Interviewer: A methionine at the very tip of the chain sits beside a largely helical binding site. What protein is this?

Designer: The target is a DUF982 domain-containing protein from Rhizobium, paired here with a 93-residue minibinder. None of these binders has been made or tested; all structures and binding effects are predicted.

Interviewer: The target sequence is: MDMKIWKLSVTLEVPARGEYRVVWSALEALDCLMSNWRGDGGVLHRQALNACLAVLDNGRPTDFARDAFIAAADESHIAIRPPRSA

The starting binder is: SLEEARNIQTLARVLVRINEMGDEELEEILGSYPSLLKKFKGFIASKKSPKYKEAARHLKKAAKDISNREAVAKFLRIAQEITREKFREELAQ

The predicted pose of the binder on its target:
């Protein structure tokens, strides 16, 4: 499994309003998508799940999951703050 | 490393959620990733052993309260052992 962290994080408003989590990897993104996701689980949520699994199965570069994760957050109207550098 | 420890904690939380899934949901989400499904099913199948019953208690504590340093440390040791055995078997094949 590819557990490598991203160069830039994703900071998003989960699990609740006013609470923010800094996400650094496809594995951490998968955790967010499977638990306490503040949304209805739309198309982009499903695509982000698949992207994270594909990265963990060594089928895609880790930034593929990061891009899909951001798109899922946008779909669910979950706020994203500026990233941090690793 | 800190990165390795963070990954193990996150994996523990994912495993708790996967353990809560029924067979239908598990196949729906992981069915297209047979290598991952085998690794996760191997972990879940081992839960009937006495060693896993102890690990499962610490896994649930660690997943619910990441600030519980004792439970996190115990889970990390057991998770490393389980992960190394299961993932090493997969990678060696």
């Amino acid at each position: 499994m590819d557990m490598k962290i991203w160069k830039l994080s994703v900071t998003l408003e989960v699990p609740a309003r006013g609470e923010y989590r800094v996400v650094w990897s496809a594995l951490e993104a998968l955790d967010c998508l499977m638990s306490n996701w503040r949304g209805d689980g739309g198309v982009l949520h499903r695509q982000a799940l698949n992207a994270c699994l594909a990265v963990l199965d060594n089928g895609r570069p880790t930034d593929f999951a990061r891009d899909a994760f951001i798109a899922a957050a946008d779909e669910s109207h979950i706020a994203i703050r500026p990233p941090r550098s690793a | 490393s800190l990165e390795e420890a963070r990954n193990i904690q996150t994996l523990a939380r994912v495993l708790v959620r996967i353990n809560e899934m029924g067979d239908e949901e598990l196949e729906e989400i992981l069915g297209s990733y047979p290598s991952l499904l085998k690794k996760f099913k191997g972990f879940i199948a081992s839960k009937k052993s006495p060693k896993y019953k102890e690990a499962a208690r610490h896994l649930k504590k660690a997943a619910k309260d990441i600030s519980n340093r004792e439970a996190v440390a115990k889970f990390l040791r057991i998770a490393q052992e389980i992960t190394r055995e299961k993932f090493r078997e997969e990678l060696a094949q």

Each candidate is compared with the parent, the best design so far. Binder Ser35, in helix 2, only grazes target Asp57. Is Ser35Ala worth pursuing?

Designer: No, it is predicted to bind worse. Alanine makes no lasting contact, and neighbouring binder Leu36 loses target Met1 and Leu56. The serine may help position this stretch of helix.

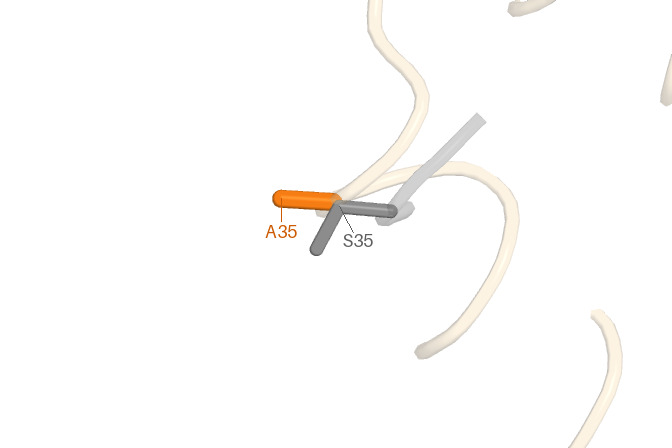
Ser35Ala, with the old binder laid onto the new pose, shows the old side chain in gray and the new in orange; target residues, blue in close-ups, are too distant to appear. Each close-up shows one of several predicted models, with close polar atoms joined by dashes; the discussion ignores those that don't recur across predictions.

Interviewer: In helix 1, Leu11 rests against target Met1 and Leu27. Does Leu11Trp improve binding?

Designer: No, modelled binding weakens. Tryptophan keeps target Leu27 and trades Met1 for Leu56, while binder Leu36 loses both Met1 and Leu56. The bulky ring probably crowds a patch that the two helices share.

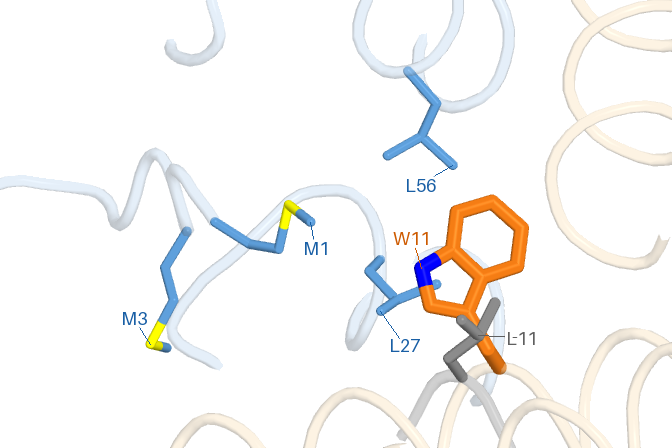
Leu11Trp is shown with target Met1, Met3, Leu27 and Leu56.

Interviewer: Binder Leu36 lies against target Met1, Leu53, Leu56 and Asp57. Does Leu36His gain or lose affinity?

Designer: It loses predicted affinity. Histidine only brushes target Asp57, the binder shifts, and its Arg6 loses a salt bridge to target Glu28. A polar ring seems ill suited to this mostly hydrophobic surface.

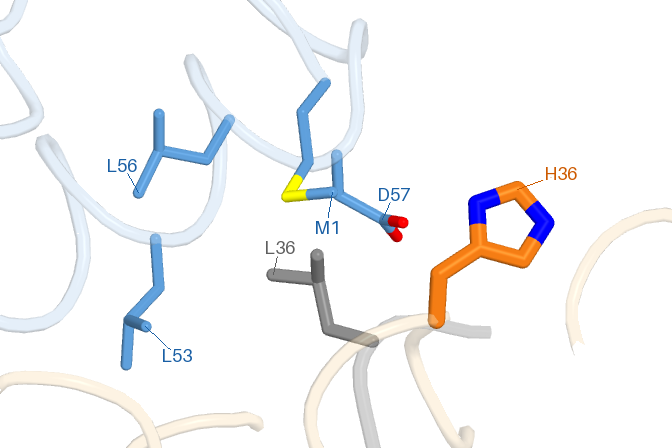
Leu36His is shown with target Met1, Leu53, Leu56 and Asp57.

Interviewer: Tyr33, in helix 2, hydrogen-bonds to the target's Asn50 backbone and covers its Leu53, Ala54 and Asp57. Is Tyr33Ala worth pursuing?

Designer: Not for binding, which is computed to be about the same. Alanine still touches target Leu53 and Asp57. Binder Ile29 now meets that leucine, and Ser35 hydrogen-bonds to that aspartate, perhaps compensating for the missing ring.

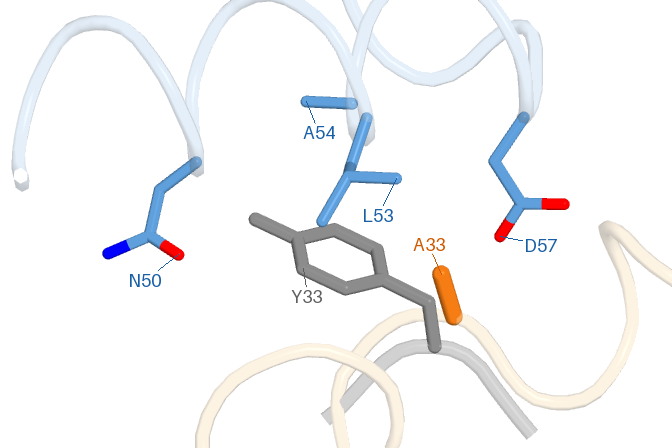
Tyr33Ala is shown with target Asn50, Leu53, Ala54 and Asp57.

Interviewer: Thr10, in helix 1, sits among target Leu27, Glu28 and Asp31. Does Thr10Ile make it bind better?

Designer: No, predicted binding drops. Isoleucine touches the same residues, but binder Arg13 and Tyr33 lose packing. Beside acidic side chains, a small residue with a hydroxyl may fit better than a larger, purely nonpolar one.

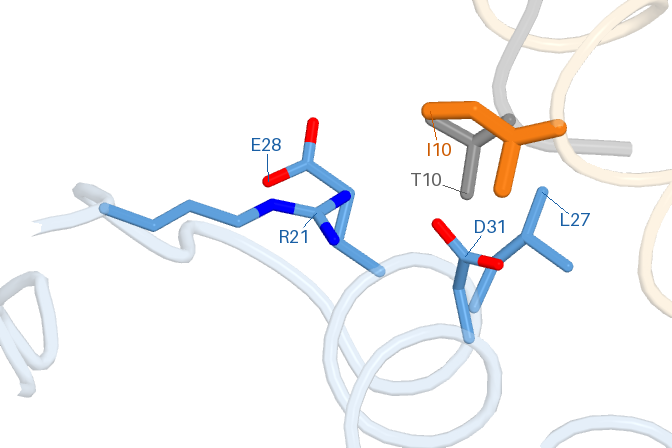
Thr10Ile is shown with target Arg21, Leu27, Glu28 and Asp31.

Interviewer: Further along helix 1, Arg17 leans on target Met34. Which way does Arg17Asn move affinity?

Designer: Sharply down in the prediction, and the binder can no longer be placed reliably. Asparagine presumably lacks the reach to cover the methionine, though there are no trustworthy contacts to confirm that.

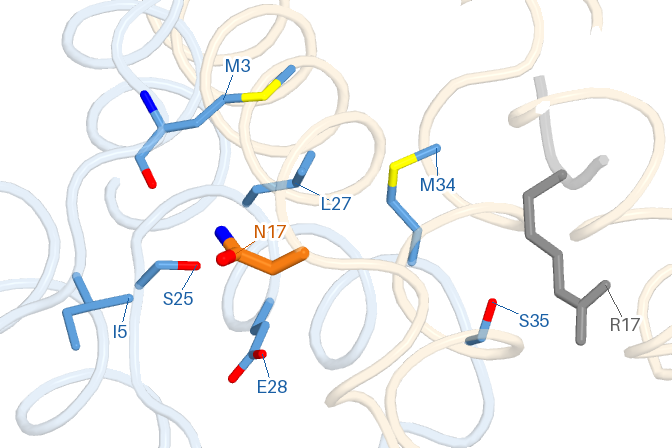
Arg17Asn is laid onto the parent's pose, with target residues including Leu27, Glu28, Met34 and Ser35.

Interviewer: The binder's own Glu28, in helix 2, forms a salt bridge with target Arg46. Is Glu28Asp worth keeping?

Designer: Yes, it is expected to bind better and becomes the parent. Aspartate keeps the bridge, and binder Val14 gains contact with target Leu30. The shorter side chain may hold the same charge pair with less flexibility to give up.

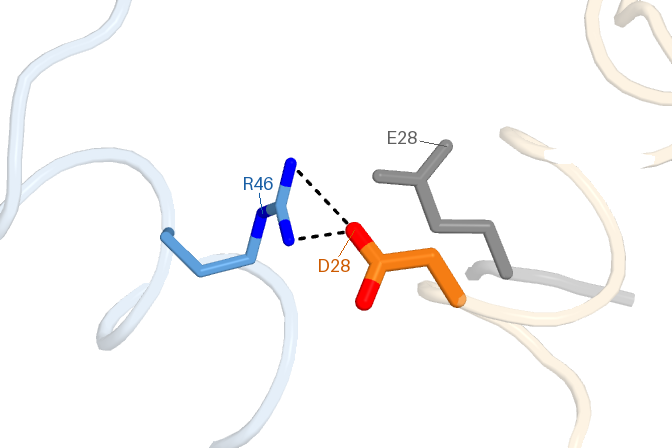
Glu28Asp is shown with target Arg46.

Interviewer: Binder Tyr33 still contacts target Asn50, Leu53, Ala54 and Asp57. Does Tyr33Val strengthen binding?

Designer: No, modelled binding stays about level, so the parent stands. Valine has no steady contact, but binder Ile29 and Ser35 again pick up target Leu53 and Asp57. The aromatic ring appears dispensable.

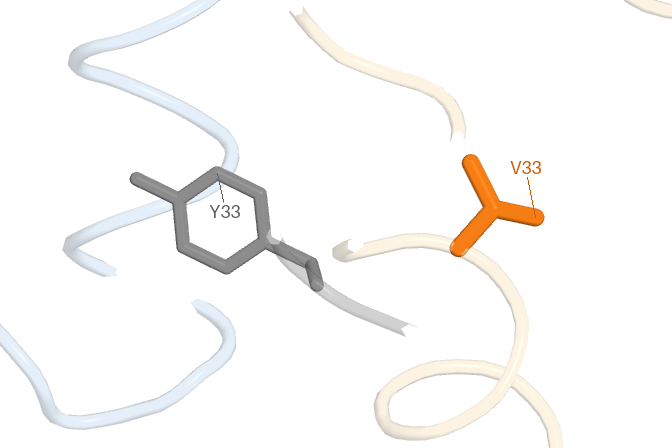
Tyr33Val is shown with the old binder laid onto the new pose and no target residue near enough to draw.

Interviewer: Phe43, in helix 2, rests on target Met1 and Met3. Does Phe43Glu gain or lose affinity?

Designer: It gains predicted affinity and joins Glu28Asp in the parent. Glutamate hardly touches target Met1, but binder Glu4 and Asn7 now hydrogen-bond to that residue's backbone, and Ile8 packs against it. Removing the ring may let the target's N-terminus settle against helix 1, although binder Thr10, Leu11 and Arg13 give up some packing.

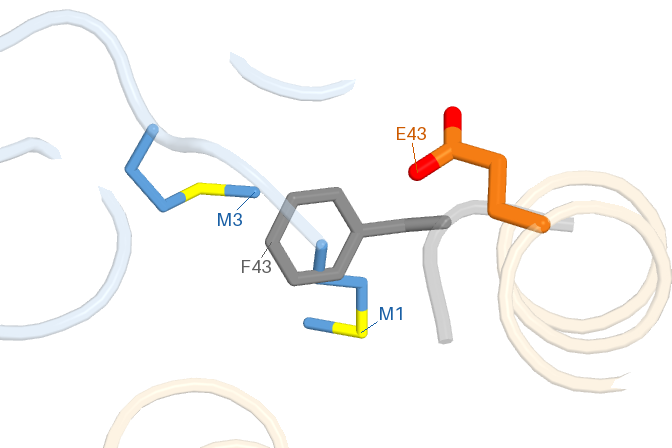
Phe43Glu is shown with target Met1 and Met3.

Interviewer: Besides making that hydrogen bond, binder Asn7 touches target Met1 and Met3. Is Asn7Gly worth pursuing?

Designer: No, it is predicted to bind far worse. Glycine only skims target Met1, Met3 and Leu27, and binder Ile8 and Leu11 both lose Met1. The substitution probably removes a support for the target's N-terminus, and glycine may also loosen the helix.

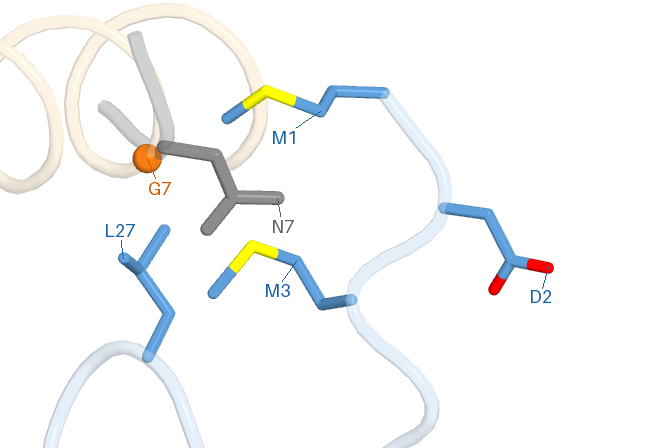
Asn7Gly is shown with target Met1, Asp2, Met3 and Leu27.

Interviewer: In this parent, binder Leu11 touches just target Met1. Does Leu11Met help binding?

Designer: No, computed binding is about unchanged, and leucine stays. Methionine reaches target Met3 and Leu27 instead, while binder Glu4, Asn7 and Ile8 lose their recently gained Met1 interactions. Gains elsewhere may offset that, including binder Asp28's bridge to target Arg46, which has lapsed in the parent.

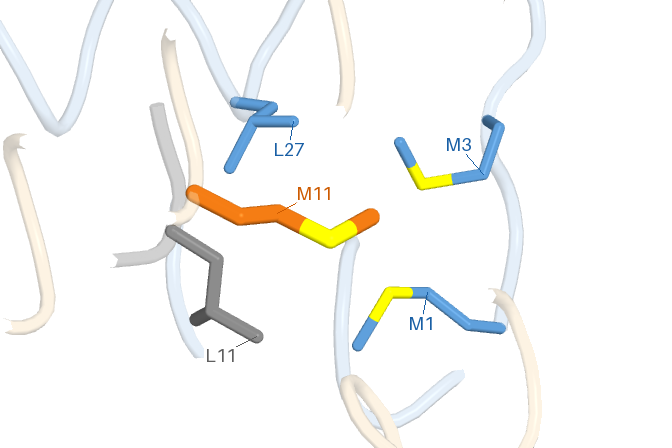
Leu11Met is shown with target Met1, Met3 and Leu27.

Interviewer: Arg13, in helix 1, forms a salt bridge with target Asp31 but lies near the target's like-charged Arg21. Does Arg13Met gain or lose affinity?

Designer: It loses a great deal in the prediction, and no dependable bound arrangement emerges. The bridge is probably worth much more than relief from the nearby positive charge.

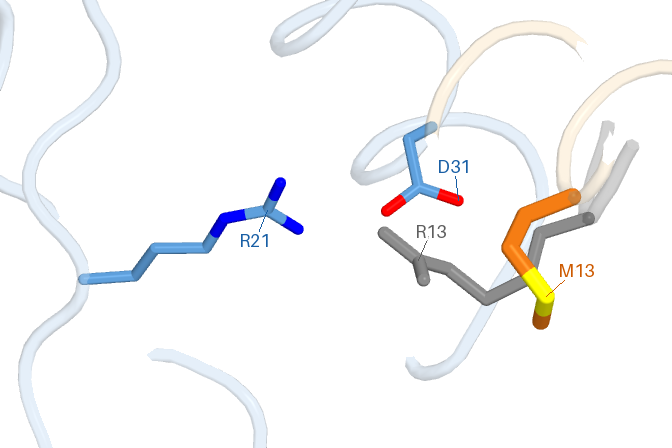
Arg13Met is shown with target Arg21 and Asp31.

Interviewer: Arg13Asn replaces that same bridging arginine with a neutral polar residue. Is it worth pursuing?

Designer: No, it is modelled as binding far worse. Asparagine scarcely reaches target Asp31, and binder Leu30 loses its contacts with target Asn50. Polarity alone apparently cannot replace length and positive charge.

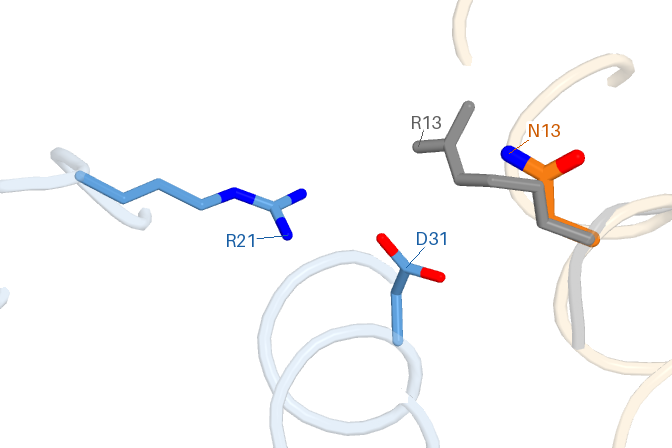
Arg13Asn is shown with target Arg21 and Asp31.

Interviewer: Binder Arg17 now both lies against target Met34 and hydrogen-bonds to its backbone. Does Arg17Leu improve binding?

Designer: No, predicted binding falls steeply. Leucine touches target Ser35 instead of Met34. It is shorter and its side chain cannot donate a hydrogen bond, and either difference could matter.

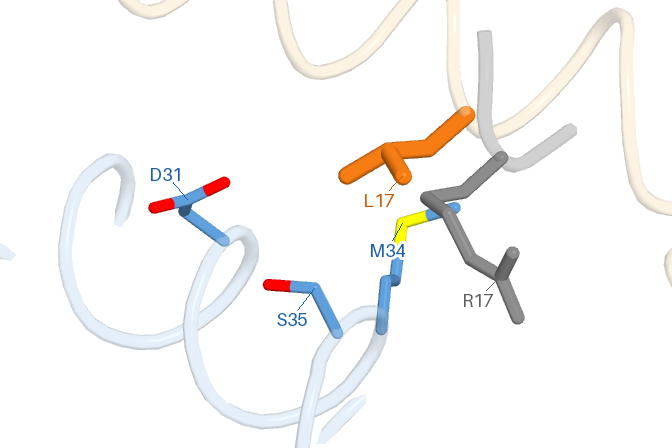
Arg17Leu is shown with target Asp31, Met34 and Ser35.

Interviewer: Arg17Met puts an unbranched nonpolar chain where that arginine meets target Met34. Is affinity gained or lost?

Designer: Much of the computed affinity is lost. Methionine touches target Met34 and Ser35 but makes no backbone hydrogen bond. Taken with asparagine and leucine, this suggests the position needs both arginine's reach and its charged, hydrogen-bonding tip.

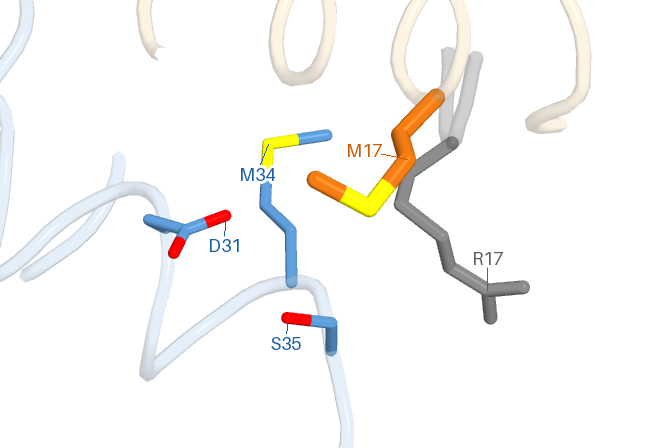
Arg17Met is shown with target Asp31, Met34 and Ser35.

Interviewer: Lys39, in helix 2, hydrogen-bonds to the backbone of target Leu56. Is the Lys39Glu candidate worth pursuing?

Designer: No, it is expected to bind far worse. Glutamate hydrogen-bonds to target Met1 and Asn58 but sits near the target's negative Asp57, and binder Glu4, Asn7 and Ile8 lose interactions with Met1. Repulsion and the lost lysine bond probably outweigh the new contacts.

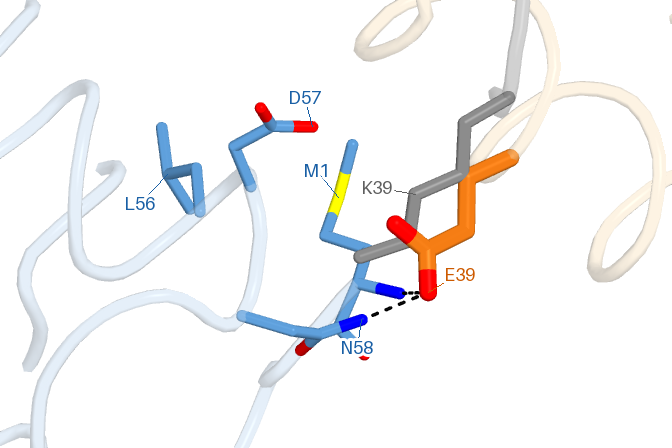
Lys39Glu is shown with target Met1, Leu56, Asp57 and Asn58.

Interviewer: Back at binder Leu11, against target Met1, does Leu11Val make it bind better?

Designer: No, modelled binding is far weaker. Valine touches target Leu27 instead, and binder Glu4, Asn7 and Ile8 lose Met1 interactions. Leu11Met loses those too without a net cost, so valine may be too short to compensate. Its branching near the backbone also suits a helix less well.

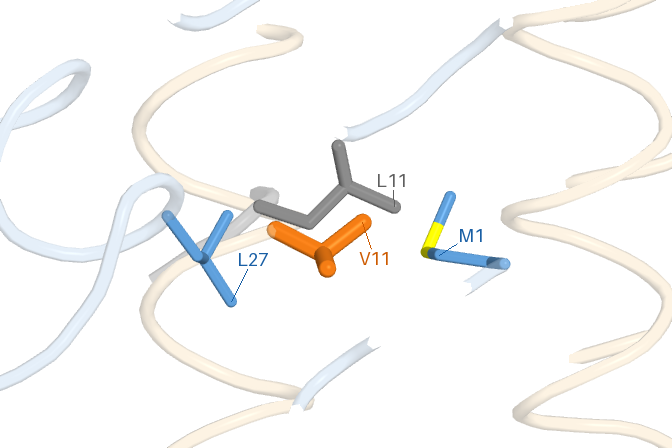
Leu11Val is shown with target Met1 and Leu27.

Interviewer: Binder Tyr33 now only grazes target Leu53. Does Tyr33Met gain or lose affinity?

Designer: It gains predicted affinity and is carried forward. Methionine also just brushes target Leu53, while binder Ile29 packs there and Asp28 regains its bridge to target Arg46. The benefit looks indirect, but both contacts also appear in candidates with no gain, so they don't fully explain it.

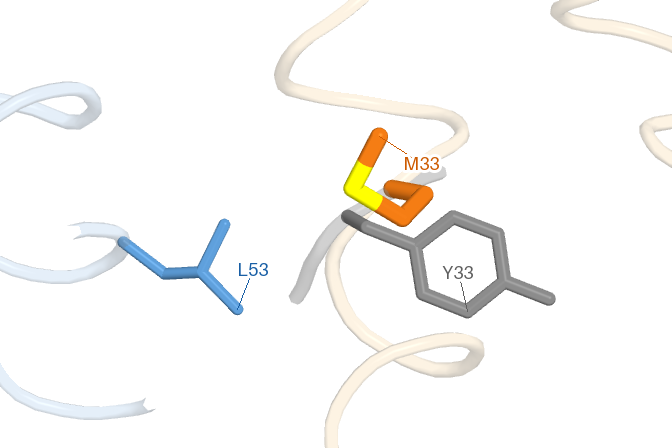
Tyr33Met is shown with target Leu53.

Interviewer: Binder Thr10 lies against target Leu27 and Asp31. Is Thr10Ser worth pursuing?

Designer: No, it is predicted to bind far worse. Serine keeps target Leu27 but loses Asp31, and binder Asn7 loses its hydrogen bond to target Met1. Since isoleucine also falls short, threonine's compact pairing of methyl and hydroxyl seems to matter.

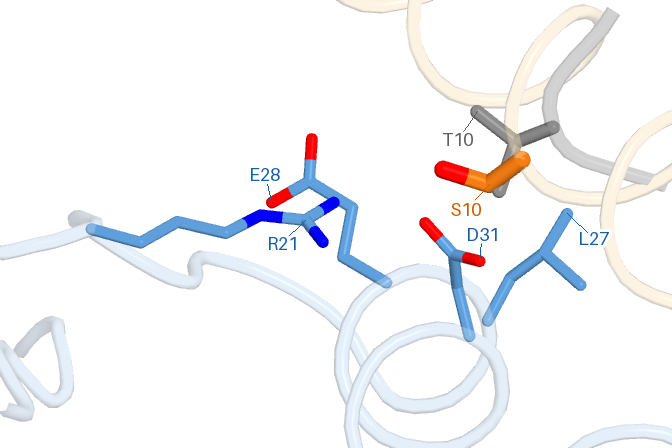
Thr10Ser is shown with target Arg21, Leu27, Glu28 and Asp31.

Interviewer: Which design comes out best?

Designer: Glu28Asp+Tyr33Met+Phe43Glu, which is predicted to bind far better than the starting binder and has a confidently modelled interface. Its sequence is: SLEEARNIQTLARVLVRINEMGDEELEDILGSMPSLLKKFKGEIASKKSPKYKEAARHLKKAAKDISNREAVAKFLRIAQEITREKFREELAQ

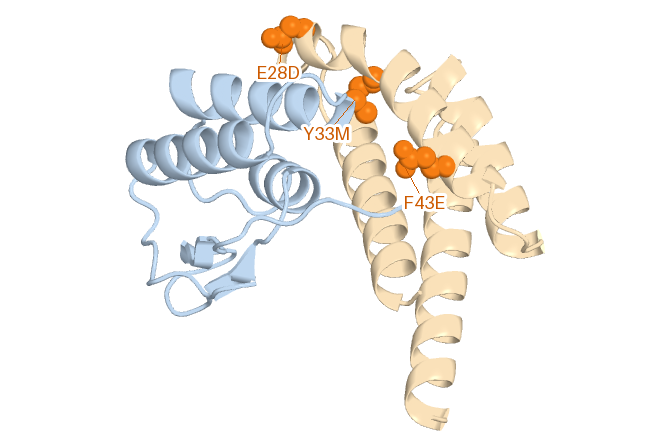
The whole final complex shows the target in pale blue, the binder in pale orange, and the side chains of Glu28Asp+Tyr33Met+Phe43Glu as orange spheres.

Interviewer: So what does this target want from a binder?

Designer: On helix 1, the predictions favor arginine at 13 to pair with target Asp31, arginine at 17 against target Met34, and threonine at 10 between target Leu27 and Asp31. Binder Asn7, Ile8 and Leu11 hold the target's N-terminal methionine, with methionine tolerated at 11.

On helix 2, they favor aspartate at 28 facing target Arg46, leucine at 36 against target Leu56, and lysine at 39 reaching that residue's backbone. Binder Ile29 and Phe40 add hydrophobic packing, though no candidate varies them. Methionine at 33 and glutamate at 43 do better than the original aromatics despite little direct contact.

The predictions argue against neutral replacements for either arginine, glycine at 7, serine or isoleucine at 10, tryptophan or valine at 11, alanine at 35, a polar ring at 36, and a negative charge at 39 beside target Asp57.